The target is a cyclic nucleotide-binding domain-containing protein from Nitrospinota.

Target sequence: MKTTVKDLIKEDPSWFVEQLRKVRAFSVLSDKELRHVVSQMRIFNFKAGATIVNQGEAANLFFVVHKGTVEVSVKKWFLGGKQVALLDSGDFFGESALVSNSKRNATVIAKTDTACFVLLKPSFKFMLQQNPLFKQNMKAVFSRRKLELKNA

Starting minibinder sequence: GIPDSLIRLIRGFSGAFVEPFDDFVAALAALRDGSAAFVIVNRIDDPDHPDAKYRVQIYIFDENGYATRETRFFASAEEAEAFLLRRFKPAE

This is the structural model for those sequences.
Amino acid sequence: MKTTVKDLIKEDPSWFVEQLRKVRAFSVLSDKELRHVVSQMRIFNFKAGATIVNQGEAANLFFVVHKGTVEVSVKKWFLGGKQVALLDSGDFFGESALVSNSKRNATVIAKTDTACFVLLKPSFKFMLQQNPLFKQNMKAVFSRRKLELKNA
Amino acid sequence: GIPDSLIRLIRGFSGAFVEPFDDFVAALAALRDGSAAFVIVNRIDDPDHPDAKYRVQIYIFDENGYATRETRFFASAEEAEAFLLRRFKPAE
Repeated sequence: MKTTVKDLIKEDPSWFVEQLRKVRAFSVLSDKELRHVVSQMRIFNFKAGATIVNQGEAANLFFVVHKGTVEVSVKKWFLGGKQVALLDSGDFFGESALVSNSKRNATVIAKTDTACFVLLKPSFKFMLQQNPLFKQNMKAVFSRRKLELKNA
Repeated sequence: GIPDSLIRLIRGFSGAFVEPFDDFVAALAALRDGSAAFVIVNRIDDPDHPDAKYRVQIYIFDENGYATRETRFFASAEEAEAFLLRRFKPAE
């Protein structure tokens, strides 16, 4: 049997909306906006130890941790990798998709078995255009994290 | 960005949408062994891979939905297309 995009969203859409409402960054979205985002989302599951994204790769996906823990690390030119954060349920990464030449600023690895809600960059940008408060929240997170990575 | 031939190839594999945007295109499609996969192709200019013009990233899902990731680099769109044709099941 072939796998389709719809096969990756097998859960009741209401359940996804309920889970996203718990994510602080998404709390400013209306029910209609949340249902639209869910229709554009996929769930990716990763085993502990799996690399989710590598530093320097194109930032094509935005991730929200649904379950599990991920480790964020940064490799500097001559220093090797350094852990700069642990993210868990409700945290997100990949917000650098706000920039047009967006590369991953860090490597993200599943610390435990991890499930992420995943959104394509164009769908993420569409939501930013539709909701100014959401856009403002994402810009604030991006600015804070960019400063944190710079100081790491 | 991404050549039209490469976009058409990926669109032909997919059971789900492909959206060309800047220097990438992505699709949900089946590998030849029937596994579901999410493929992302980027046009790149990466000092760490100076000979590569394209990067193909594939998230492959097992029967329980766990993803593993594969990344390949290609000097040309033709090489990327050949790789994709070998790995992906044509949509019918």

All structures and changes in binding are computed from modelled interfaces rather than measured.

The first variant, E63R/N64E, has much stronger predicted binding than the starting design and becomes the reference. Binder loop position 63 has no stable contact before or after, while position 64 shifts from grazing target N45 to grazing K47. These contacts hardly explain the gain, though elsewhere binder E19 acquires a salt bridge to target R42 and binder F21 settles against target L120.

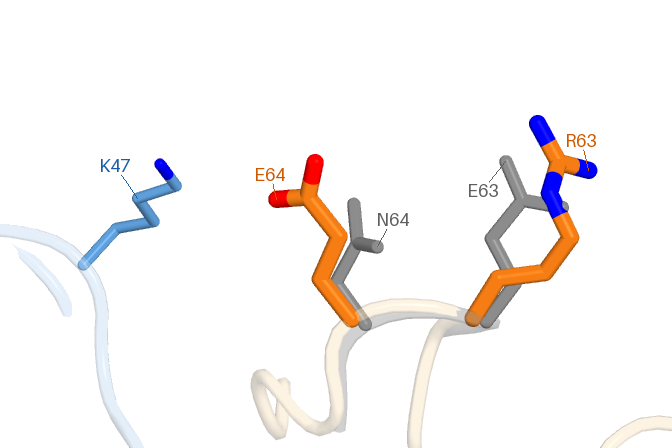
E63R/N64E near target K47, with old side chains in gray, new ones in orange and target residues in blue. In every panel, a dashed line is a polar contact in that particular model; some don't hold up in repeat predictions, and the text doesn't count them.

L28W/G65Q weakens predicted binding and is not kept. In binder strand 2, L28 rests against the target's helical V5 and L8, whereas tryptophan meets L8, R42 and F44. Binder Q65 lies against target T3, where glycine only brushed N45. The salt bridge to target R42 disappears and packing around target L120 rearranges, suggesting that one or both larger side chains displace the binder.

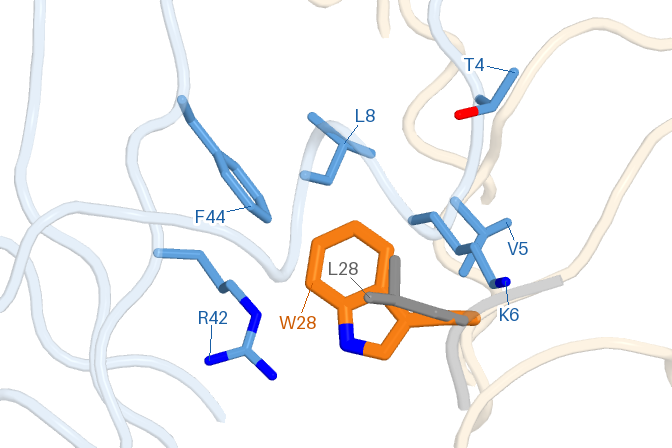
L28W among target T4, V5, K6, L8, R42 and F44.

With D46Q/A67Y, predicted binding is much weaker, and the reference stands. In the reference, binder D46 forms a salt bridge with target K103, and binder A67 sits against target F46 while hydrogen bonding, backbone to backbone, with N45. The variant cannot be placed reliably. Tyrosine plausibly crowds the paired backbones, although the lost charge may also contribute.

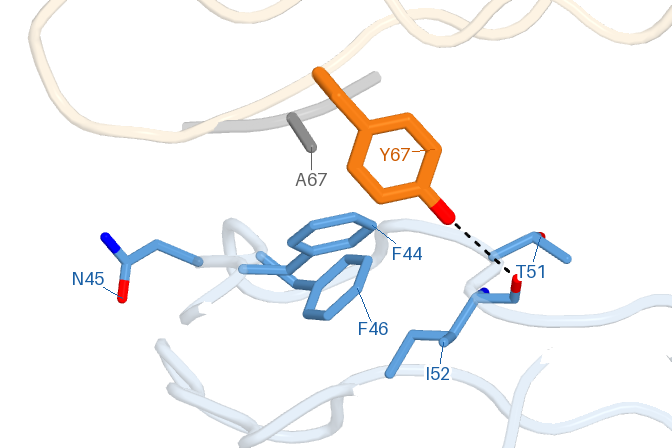
A67Y with target F44, N45, F46, T51 and I52.

L28F/N42Y gives a large drop in predicted binding and is discarded. Phenylalanine leaves leucine's partners, target V5 and L8, for R42 and F44. In binder strand 3, tyrosine replaces a hydrogen bond to target N60 with packing alone. The changes around target R42 and L120 repeat those seen with L28W, hinting that a bulky ring at binder position 28 shifts the interface.

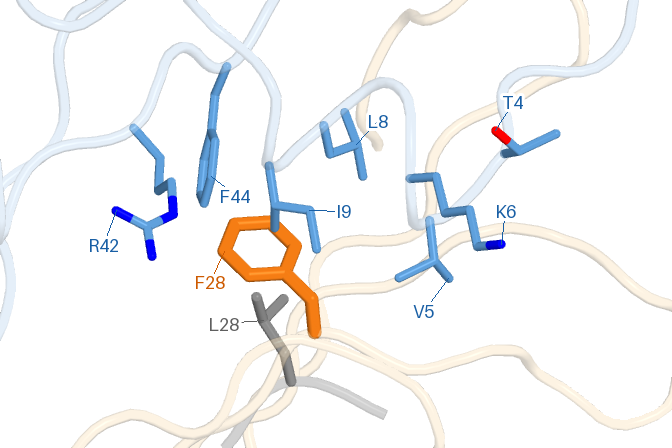
L28F beside target T4, V5, K6, L8, I9, R42 and F44.

F17Q/R69L strengthens predicted binding, and both substitutions are carried forward. In binder strand 1, glutamine lies against target I9, whereas phenylalanine only grazed R42. In strand 5, leucine gives up a salt bridge with target E57 for light contact with the target's T51–N54 loop. Binder E19 also gains target L120, and binder F61 gains target T3. The added packing may account for the improvement, but neither substitution can be credited alone.

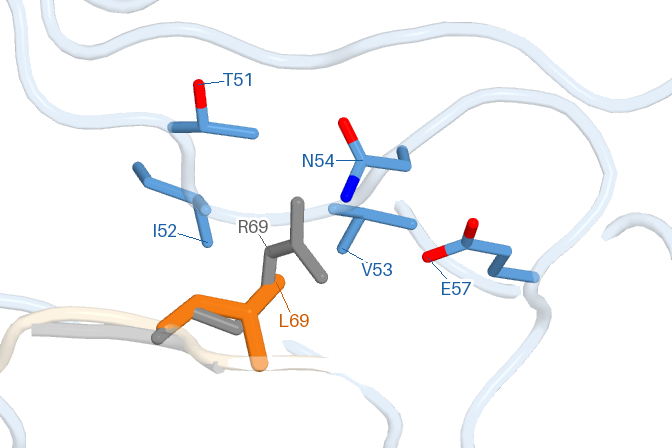
R69L alongside target T51, I52, V53, N54 and E57.

L28H/D46E leaves predicted binding about the same and is not adopted. Histidine trades the nonpolar contacts with target V5 and L8 for packing and a hydrogen bond with R42, while either acid at binder position 46 just reaches target G56. The new hydrogen bond may offset the contacts lost elsewhere with target T3, T4 and I9.

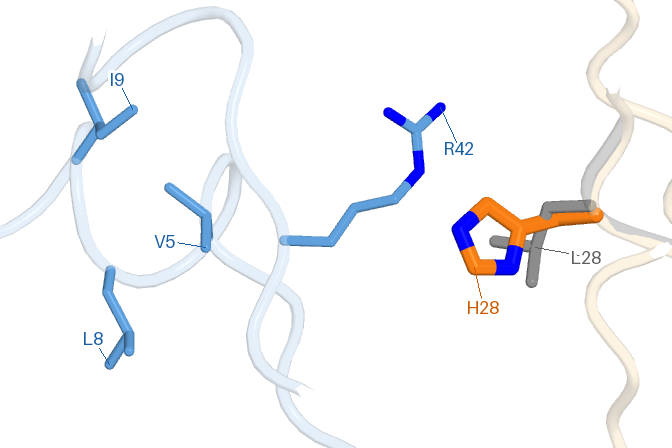
L28H with target V5, L8, I9 and R42.

For P47Q/A67L, predicted binding is much weaker than that of the reference, which is retained. Binder loop position 47 has no lasting contact in either form. Binder L67 keeps the backbone hydrogen bond to target N45 and touches F44 as well as F46, but binder Q17 loses target I9 and binder A36 loses target T3 and L8. Together with A67Y, this suggests that bulk at position 67 pushes other parts of the interface apart.

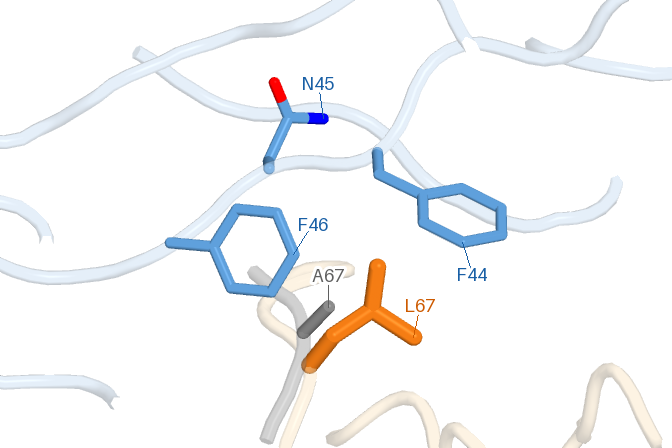
A67L next to target F44, N45 and F46.

R63D/F73Y makes no clear difference to predicted binding, so the reference stays. Binder position 63 exchanges a backbone hydrogen bond to target T3 for contact with M1. In strand 5, tyrosine only skims target E57, against which phenylalanine rested. Both changes involve target loops, which may adapt easily.

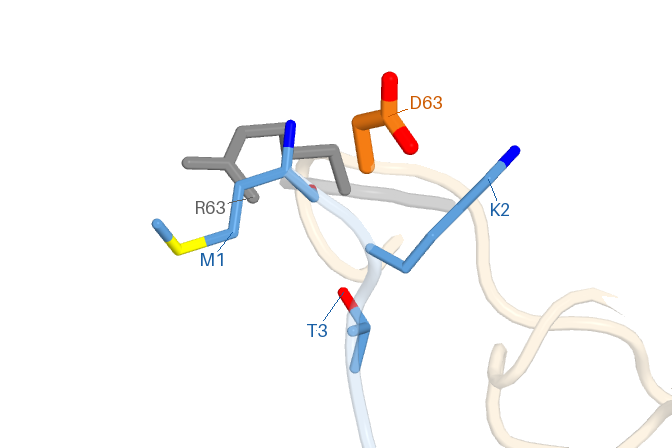
R63D near target M1, K2 and T3.

F38D/L69E sharply weakens predicted binding and is rejected. In the reference, binder F38 in strand 3 lies against target R42 and F44, and binder L69 borders the target's T51–N54 loop. No dependable bound arrangement emerges for the variant. Burying a carboxylate in place of the aromatic ring is probably costly, and binder E69 could be repelled by target E57, but the two effects cannot be separated.

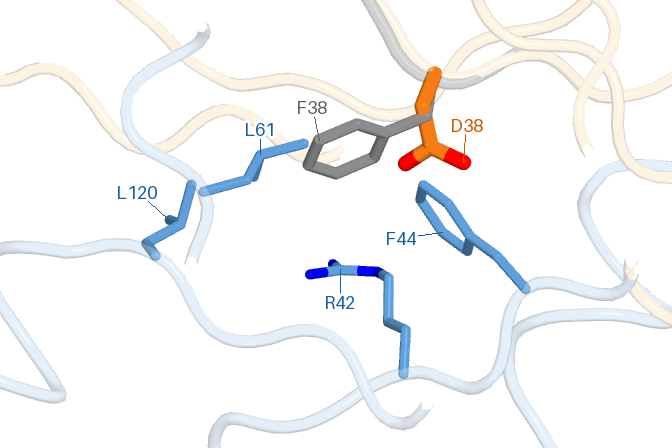
F38D, laid onto the earlier design's pose, with target R42, F44, L61 and L120.

With R55E/F73R, predicted binding is stronger, and this variant becomes the reference. In binder strand 4, glutamate preserves arginine's packing against target E57 and hydrogen bond to the A58 backbone, despite bringing like charges together. Binder R73 touches target E57 more lightly than phenylalanine did. These local contacts do not explain the gain. It may arise nearby, where binder N42 now meets target A58 and binder D46 forms a salt bridge with target K103.

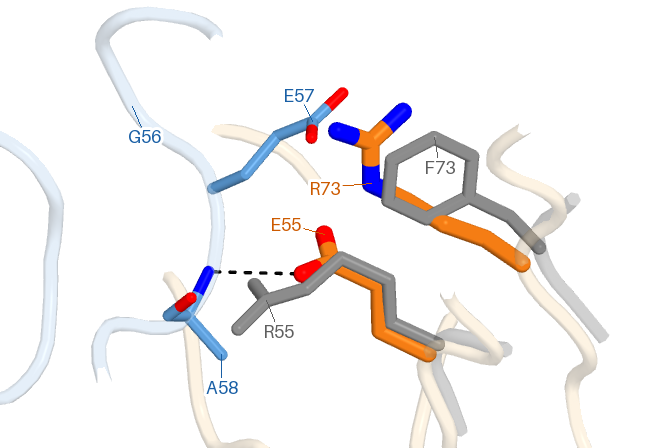
R55E/F73R beside target G56, E57 and A58.

N42S/R63E is predicted to bind about as well as the reference and is not kept. Serine preserves the hydrogen bond to target N60 but not the contact with A58, and binder I40 loses target L61. Binder E63 lies closer to target M1 and K2 than arginine did and makes a backbone hydrogen bond to T3. These small gains and losses may cancel.

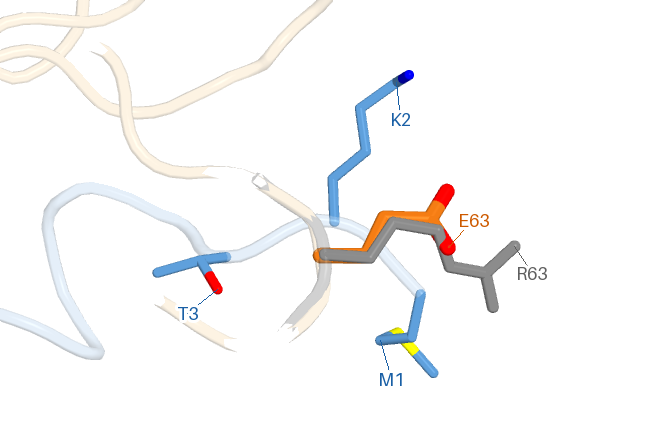
R63E with target M1, K2 and T3.

D48E/L69R has little effect on predicted binding, and the reference is unchanged. Restoring arginine at binder position 69 recovers the salt bridge to target E57, with packing against T51 and I52 and a hydrogen bond to the I52 backbone. Binder loop position 48 meanwhile loses its salt bridge to target K103. Either the changes balance, or these charge pairs contribute little.

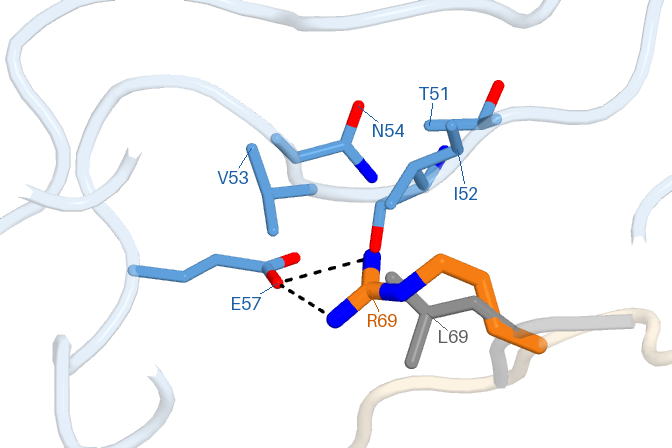
L69R along target T51, I52, V53, N54 and E57.

After D46K/Y66L, predicted binding is essentially unchanged, and neither substitution is retained. Lysine still touches target K103 but cannot form a salt bridge with it, and the pairing of binder E64 with target K47 also lapses. In strand 5, leucine covers target N45, F46 and K47 just as tyrosine did, so this patch appears not to require an aromatic ring.

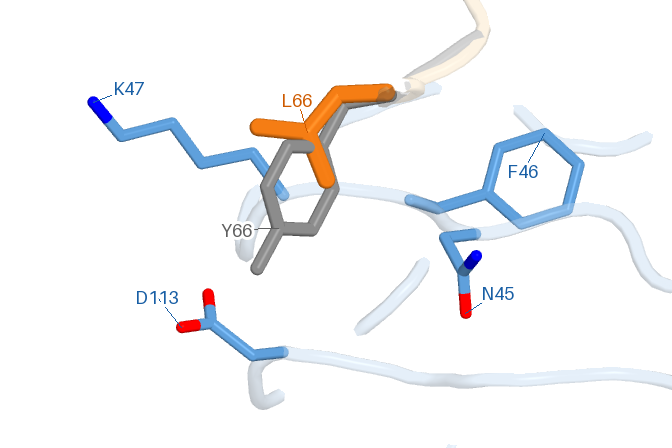
Y66L against target N45, F46, K47 and D113.

F61Y/R63Q roughly matches the reference in predicted binding and does not replace it. In binder strand 4, either ring lies against target T3, L8 and F44, suggesting that the added hydroxyl is accommodated without benefit. Binder Q63 rests on target M1, which arginine only brushed.

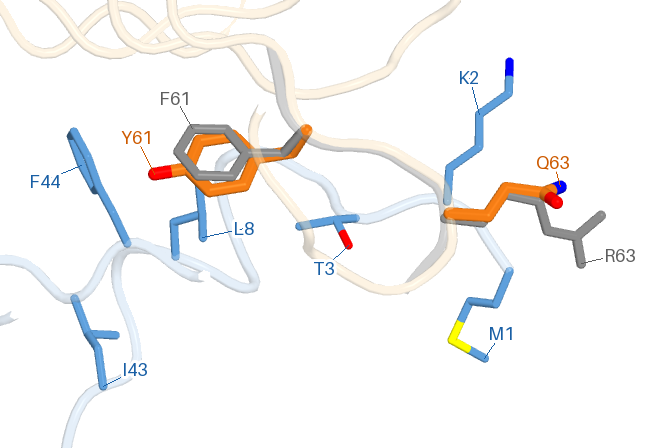
F61Y/R63Q with target M1, K2, T3, L8, I43 and F44.

A29L/N42A is neutral for predicted binding and is set aside. In binder strand 2, alanine grazes target V5, while leucine finds no consistent partner. Binder A42 gives up the hydrogen bond to target N60 and only skims that residue and A58. The hydrogen bond therefore seems dispensable, and the drop with L28F/N42Y more likely reflects added bulk.

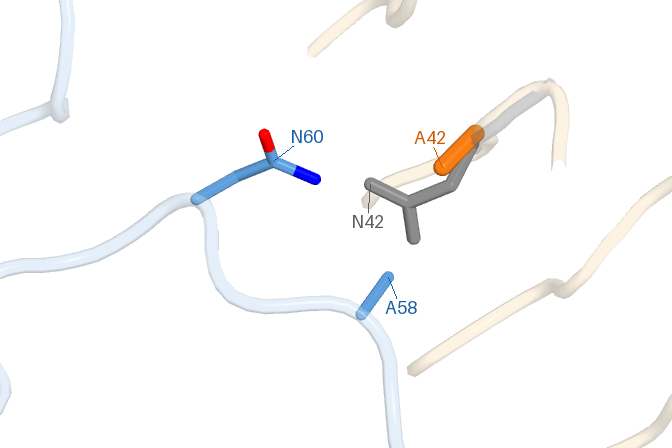
N42A near target A58 and N60.

With R63E/E64W, predicted binding holds level, and the reference remains. Neither new loop residue stays in contact with the target, so the light touch on target M1–T3 and the salt bridge to K47 are both gone. Both of the first variant's substitutions are thus replaced at no evident cost, suggesting that their benefit depends on context or does not come from these particular contacts.

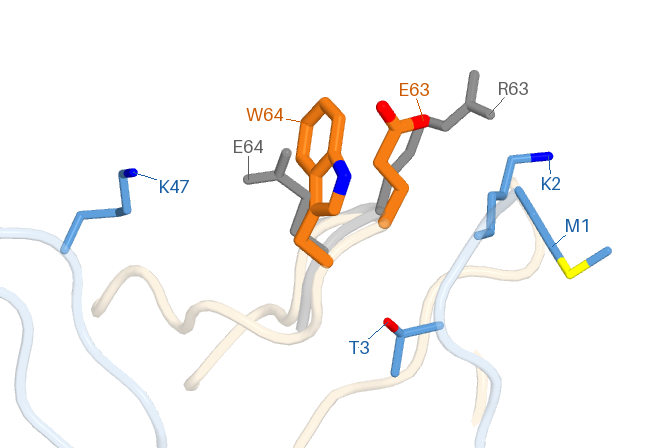
R63E/E64W with target M1, K2, T3 and K47.

A30E/R87M produces no appreciable change in predicted binding and is not carried forward. Alanine in binder strand 2 just reaches target V5, and glutamate brushes both T4 and V5. Position 87, in binder helix 2, engages the target in neither form. Both positions appear peripheral.

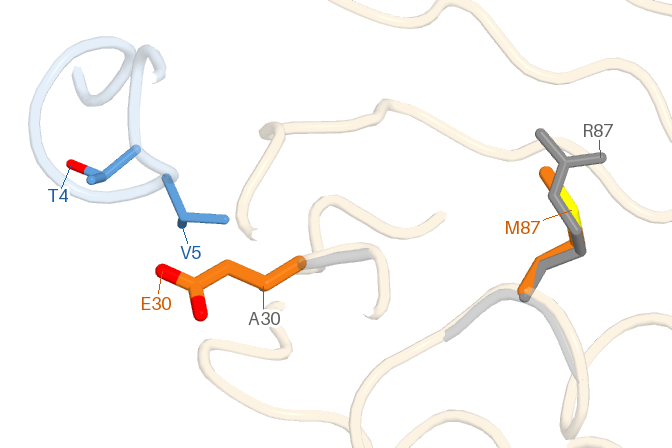
A30E/R87M with target T4 and V5.

G15A/F38Q yields predicted binding similar to that of the reference and is not adopted. Binder loop position 15 has no stable contact either way. Binder Q38 keeps target F44 but loses R42. Elsewhere, packing against target L120 thins, while binder R73 gains a hydrogen bond to the target G56 backbone. A neutral polar side chain appears tolerable at position 38, so the drop with F38D/L69E more plausibly involves charge than loss of the ring alone.

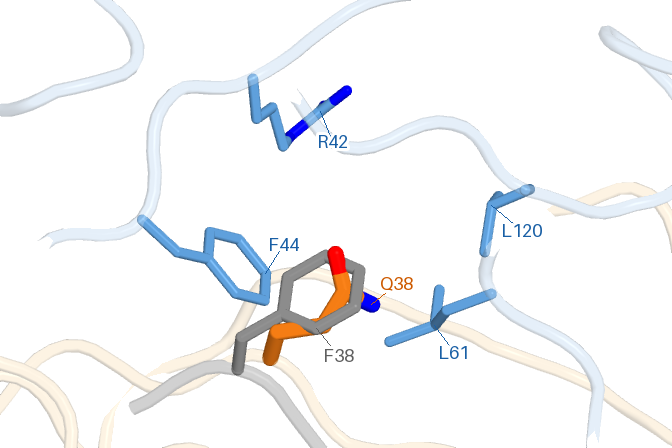
F38Q among target R42, F44, L61 and L120.

The best design overall carries F17Q/R55E/E63R/N64E/R69L/F73R, and its predicted binding is much stronger than that of the starting design.

Final sequence: GIPDSLIRLIRGFSGAQVEPFDDFVAALAALRDGSAAFVIVNRIDDPDHPDAKYEVQIYIFDREGYATLETRRFASAEEAEAFLLRRFKPAE

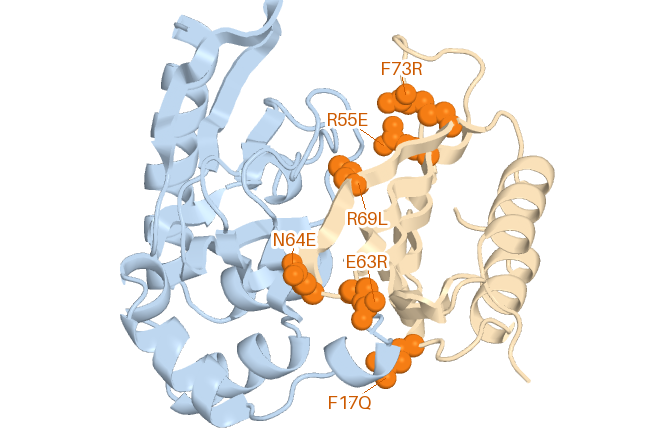
The whole final complex, with the target in pale blue, the binder in pale orange and side chains that differ from the start as orange spheres.

The predictions favor a binder whose strands present a largely nonpolar face to target L8, F44, F46, L61, L120 and P122. Binder F21, F24, A26, L28, A36, F38, I40, Y59 and F61 supply that face, although most are supported by contacts alone, having never been varied. At its edge, binder A67 pairs with the backbone of target N45 and appears to need a small side chain. Binder position 28 suits leucine or histidine, 38 phenylalanine or glutamine, 61 phenylalanine or tyrosine, and 66 tyrosine or leucine. Position 42 accepts asparagine, serine or alanine.

Around this core, the predictions favor binder Q17 with L69, E55 with R73, and R63 with E64, each supported only as a pair. Positions 63 and 64 accept quite different side chains in the improved designs, and individual salt bridges to target K47 and K103 seem optional. The changes to avoid, all inferred from paired substitutions, are bulk at binder position 67, large aromatic rings at 28 and possibly 42, and acids introduced together at 38 and 69.